Minibinder variants against a DUF317 domain-containing protein

A leucine near the amino terminus of the target, a DUF317 domain-containing protein, sat among three hydrophobic side chains of a 63-residue minibinder in the starting model. Binding was never measured, and every structure and outcome here came from computational prediction.

Target sequence: MDLESQLRLKQDVPEVGEFLSSISGSLVHRDTDSKGLYWAAIPSASSTSRPFIARIAWTAYPHAAPSVLFADEVGGATTDPESWPAAPGYRAPNDICKPFTAEGQALHSEWRTGPHAWRSAGNPFLHVVETICGDLARADGRRAA

Starting binder sequence: MSAAARMVRELVEVIRVFVARGGANKGYLTSPRFKRILRNLLRQVPDEEPEDKEFLRRAIRRR

That leucine, Leu3, belonged to a helical stretch of the target that also presented Glu4, Gln6, Leu7, Lys10, Gln11 and Pro14, with Lys35 on a nearby loop. The binder met this surface with helices 1 and 3. Each candidate was made from, and compared with, the best design so far, called the reference.

1. Under Ile15Val, the predicted interface became stronger. On binder helix 1, isoleucine had touched target Leu3 and Leu7, whereas valine, one carbon smaller, touched only Leu7. Binder Ile37 gained a contact with Leu3, so the trim may have let helix 3 settle closer. This candidate became the reference.

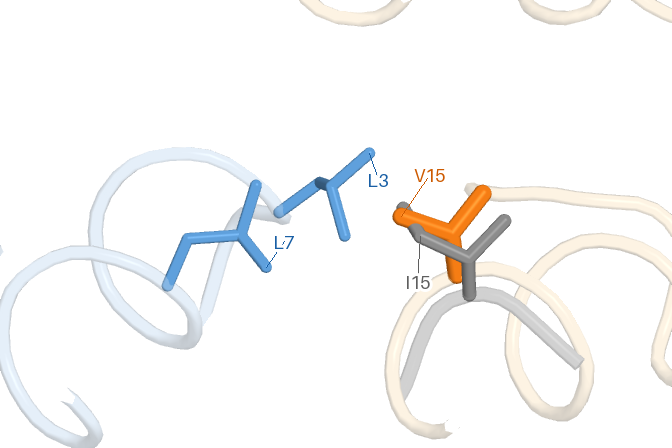
Ile15Val beside target Leu3 and Leu7, with the old side chain in gray, the new one in orange and target residues in blue. Here and below, any dashes link polar atoms that lie close in one sampled model; the description keeps to bonds found in a majority of the models.

2. Phe18Ser made predicted binding far weaker. The phenylalanine ring on helix 1 had rested against target Leu3, and with serine the binder could not be placed reliably. A small polar side chain probably could not replace the ring's hydrophobic cover. Phe18 was kept.

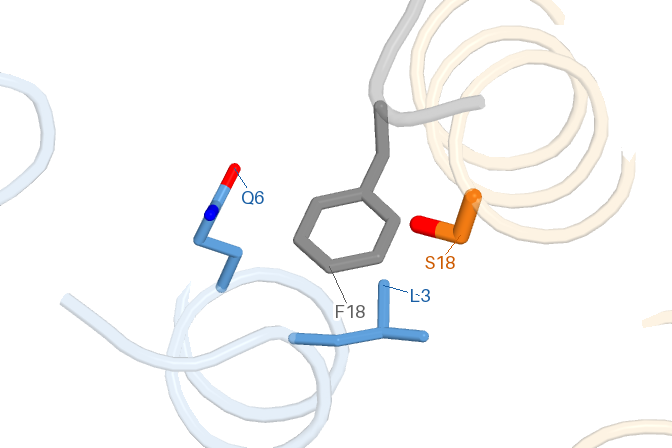
Phe18Ser shown with target Leu3 and Gln6.

3. Taken together, Val17Glu and Arg57Glu appeared to favor binding in the model. Val17 on helix 1 had made no consistent target contact, but glutamate formed a salt bridge with target Lys35. Position 57 on helix 4 had no steady partner before or after. The new charge pair was the likelier cause, although neither mutation was tested alone. Both were carried forward.

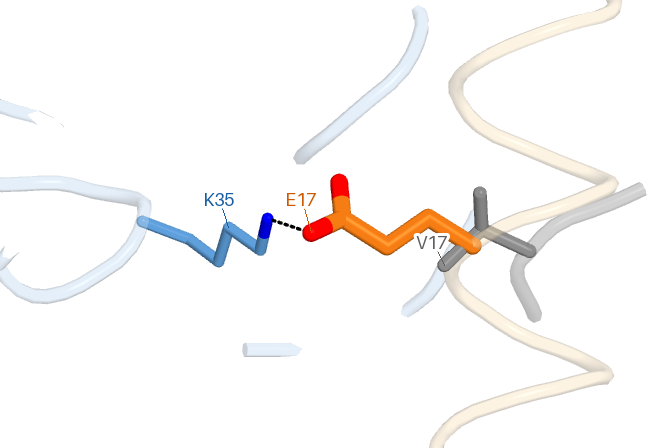
Val17Glu shown with target Lys35.

4. Entry note: the variant with Met7Val and Phe18Tyr was predicted to bind far less tightly than the reference. Met7 on helix 1 had stretched across target Lys10, Gln11 and Pro14, while the shorter valine reached only Gln11. Tyrosine kept the contact with target Leu3, and binder Glu10 picked one up with Lys10. Lost reach at position 7 seemed a plausible cause, but this pair could not establish it. Both mutations were dropped.

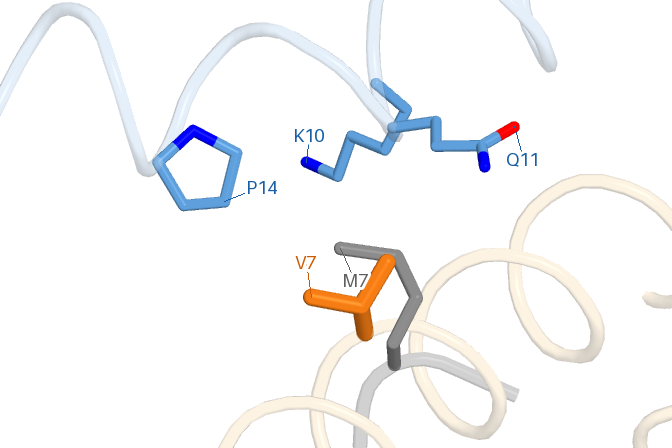
Met7Val beside target Lys10, Gln11 and Pro14.

5. Under Phe18Ile and Phe34Leu, the modelled interface became far weaker. The two rings had met target Leu3 from helices 1 and 3, and without them no dependable binding arrangement emerged. Both replacements were hydrophobic, which suggested that size or shape also mattered, though their effects could not be separated. The reference was unchanged.

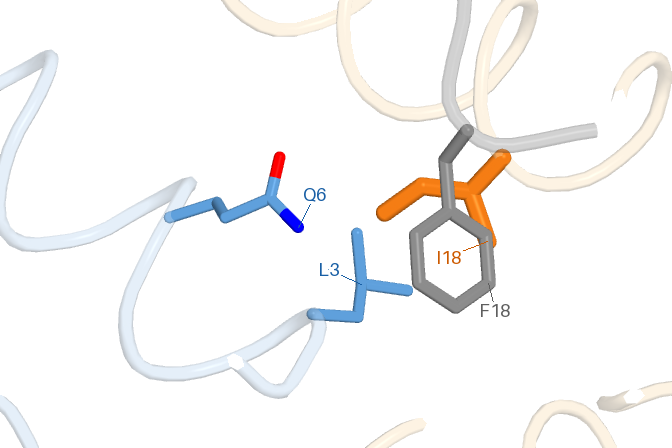
Phe18Ile shown with target Leu3 and Gln6.

6. Arg21Glu made predicted binding stronger. This helix 1 arginine had no stable contact in the reference, and in the starting model it had lain near target Lys35, another positive charge. Glutamate formed a salt bridge with that lysine, and binder Glu10 regained its contact with target Lys10. A second acid, one helical turn from binder Glu17, apparently suited the lysine on the loop. This candidate became the reference.

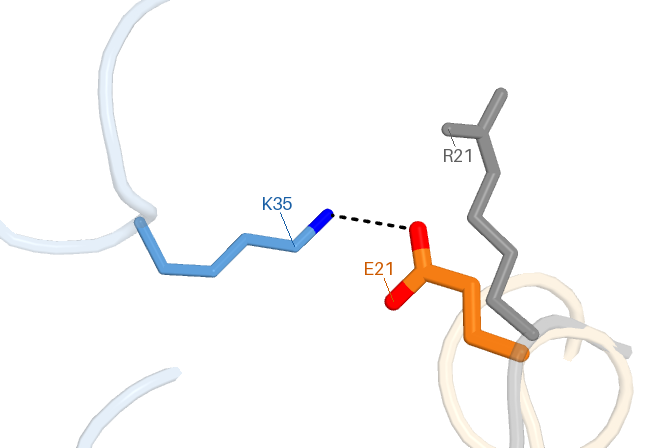
Arg21Glu shown with target Lys35.

7. Taken on its own, Phe18Tyr appeared binding-neutral in the model. Either ring lay against target Leu3, so the added hydroxyl seemed to be tolerated without benefit. This pointed to Met7Val as the main liability in candidate 4, although the reference had changed in between. Phe18 stayed.

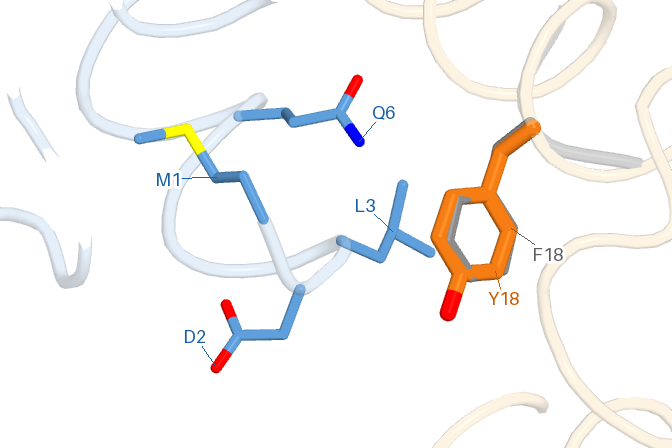
Phe18Tyr among target Met1, Asp2, Leu3 and Gln6.

8. Entry note: the Met7Tyr variant was expected to bind far less tightly than the reference. Methionine's contacts with target Lys10, Gln11 and Pro14 disappeared, and tyrosine found no lasting ones. A broad, rigid ring presumably could not follow this surface as the flexible chain had. Met7 was retained.

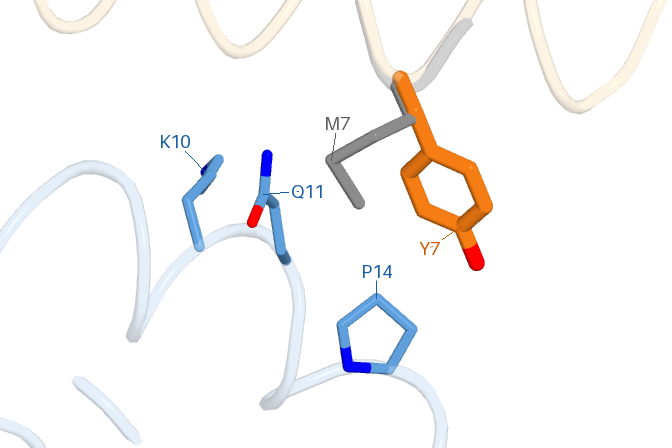
Met7Tyr beside target Lys10, Gln11 and Pro14.

9. Under Pro50Glu and Glu57Arg, the predicted interface stayed about as strong as before. Neither helix 4 position engaged the target steadily in either form, and binder Glu10 lost its contact with target Lys10 at no evident cost. That Arg57 could return without penalty supported, but did not prove, Val17Glu as the useful part of candidate 3. The reference stood.

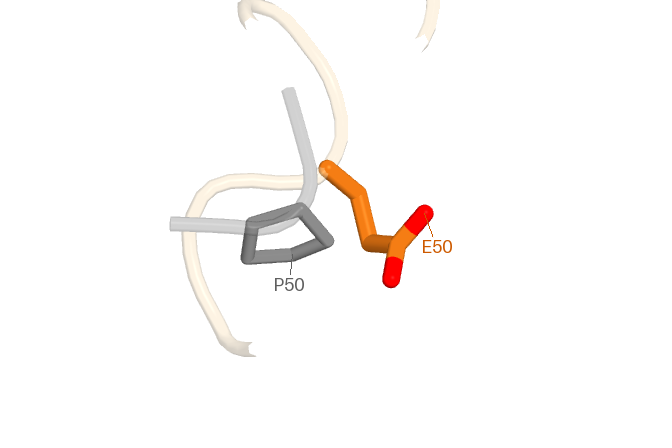
Pro50Glu, with no target residue close enough to be drawn.

10. Met7Glu made computed binding far weaker. Glutamate held none of methionine's contacts with target Lys10, Gln11 and Pro14, and binder Glu10 also let go of Lys10. Despite the lysine's positive charge, this patch seemed to call for nonpolar packing, probably against the proline ring and the carbon stems of its neighbors. The mutation was discarded.

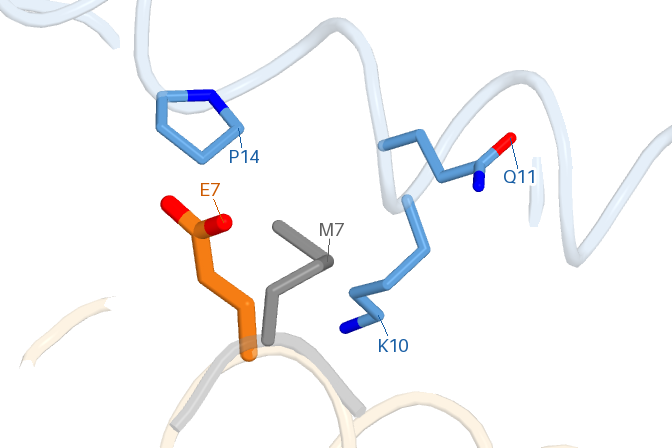
Met7Glu beside target Lys10, Gln11 and Pro14.

11. Taken on its own, Val14Leu appeared to disfavor binding strongly in the model. At this helix 1 position, leucine touched target Gln6, Leu7 and Lys10 just as valine had, so the local contacts did not explain the drop. Farther along, binder Glu21 lost its salt bridge with target Lys35, hinting that the extra bulk had shifted the helix. Val14 was kept.

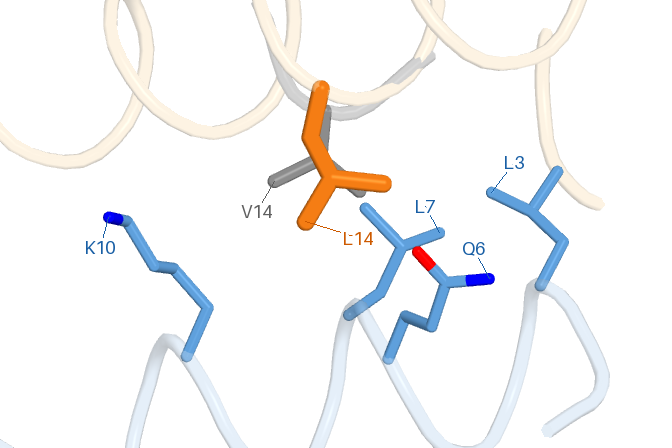
Val14Leu among target Leu3, Gln6, Leu7 and Lys10.

12. Entry note: the Ile37Glu variant was predicted to bind less tightly than the reference. Isoleucine on helix 3 had leaned on target Leu3 and Glu4. Glutamate gave up that packing and put a negative charge near Glu4, while binder Glu17 lost its salt bridge with target Lys35. Repulsion and reduced hydrophobic cover probably both contributed. Ile37 remained.

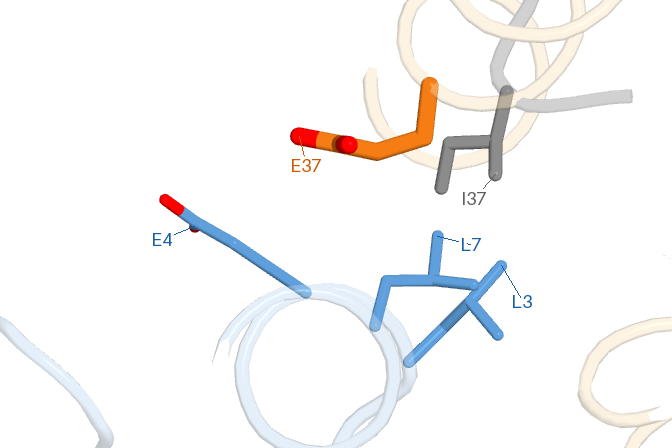
Ile37Glu beside target Leu3, Glu4 and Leu7.

13. Under Val14Ala, the modelled interface became weaker. Alanine still reached target Lys10 but no longer Gln6 or Leu7, and binder Glu10 lost its own contact with Lys10. Together with candidate 11, this suggested a space sized for valine, where too little bulk cost less than too much. The reference was unchanged.

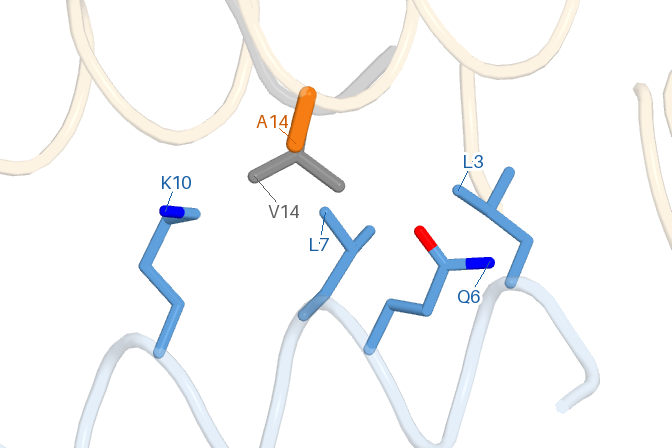
Val14Ala among target Leu3, Gln6, Leu7 and Lys10.

14. Met7Glu with Phe18Tyr made predicted binding far weaker. Glutamate again failed to hold target Lys10, Gln11 and Pro14. Tyrosine stayed against target Leu3, although binder Ile37 lost touch with it. Given the single mutations in candidates 7 and 10, Met7Glu most likely accounted for the loss. Neither was adopted.

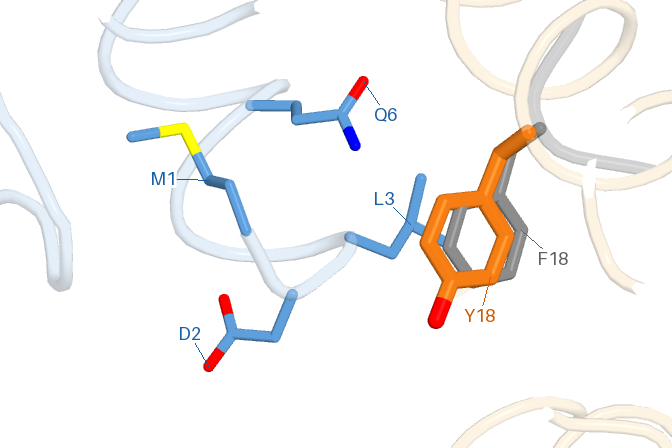
Phe18Tyr shown with target Met1, Asp2, Leu3 and Gln6.

15. Taken on its own, Val15Arg appeared to disfavor binding sharply in the prediction. Valine had only grazed target Leu3 and Leu7 in the reference, yet with arginine the binder's placement became uncertain. A long, charged side chain was probably hard to accommodate beside two leucines, however light the original contact. Val15 was kept.

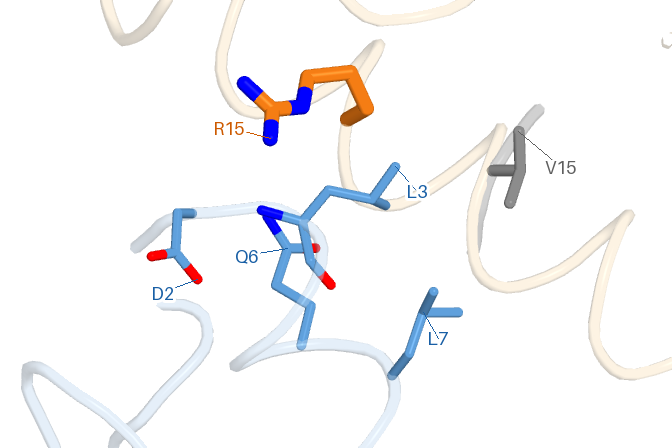
Val15Arg laid onto the reference pose, with target Asp2, Leu3, Gln6 and Leu7.

16. Entry note: the variant with Met7Arg and Leu11Gln was computed to bind far less tightly than the reference. On helix 1, Met7 had covered target Lys10, Gln11 and Pro14, and Leu11 had covered target Leu7, Lys10 and Gln11. The variant yielded no trustworthy complex. Polar replacements likely disrupted this hydrophobic strip, and arginine may have repelled Lys10, but each mutation's share was unresolved. Both were dropped.

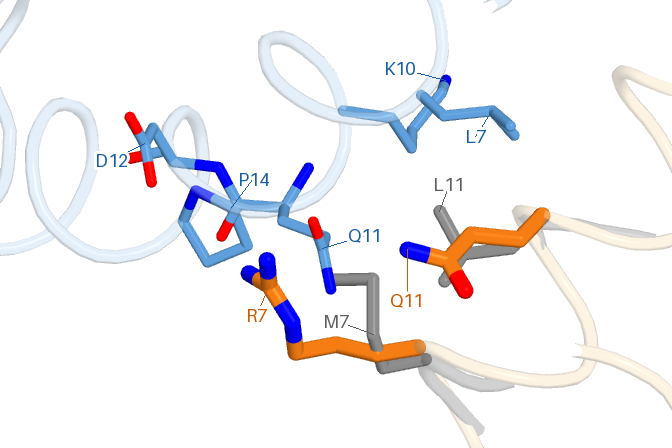
Leu11Gln and Met7Arg laid onto the reference pose, with target Leu7, Lys10, Gln11, Asp12 and Pro14.

The best design overall was candidate 6, carrying Ile15Val, Val17Glu, Arg21Glu and Arg57Glu. It ranked far above the starting design in predicted binding, and its interface was modelled with confidence.

Final binder sequence: MSAAARMVRELVEVVREFVAEGGANKGYLTSPRFKRILRNLLRQVPDEEPEDKEFLERAIRRR

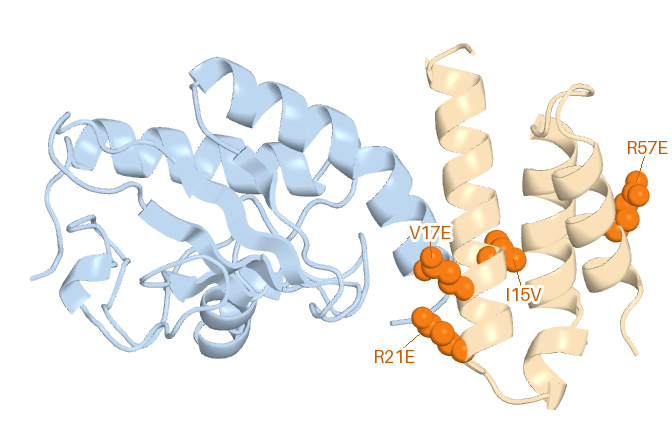
The whole final complex, with the target in pale blue, the binder in pale orange and the side chains that differ from the start as orange spheres.

For this target, the predictions favored a closely fitted hydrophobic face on binder helix 1: flexible methionine at 7, valine at 14 and 15, and an aromatic ring at 18 against target Leu3. Binder Leu11, Phe34 and Ile37 completed the nonpolar surface, though the first two were only changed alongside other mutations. At the edges, the models favored complementary charge, with glutamates at binder positions 17 and 21 facing target Lys35. Binder Arg33 paired with target Glu4 but was never varied, and the helix 4 positions tried seemed to matter little. The predictions argued against a short, aromatic or charged residue at binder position 7, a larger or smaller one at 14, arginine at 15, loss of the ring at 18, and an acid at 37 beside target Glu4.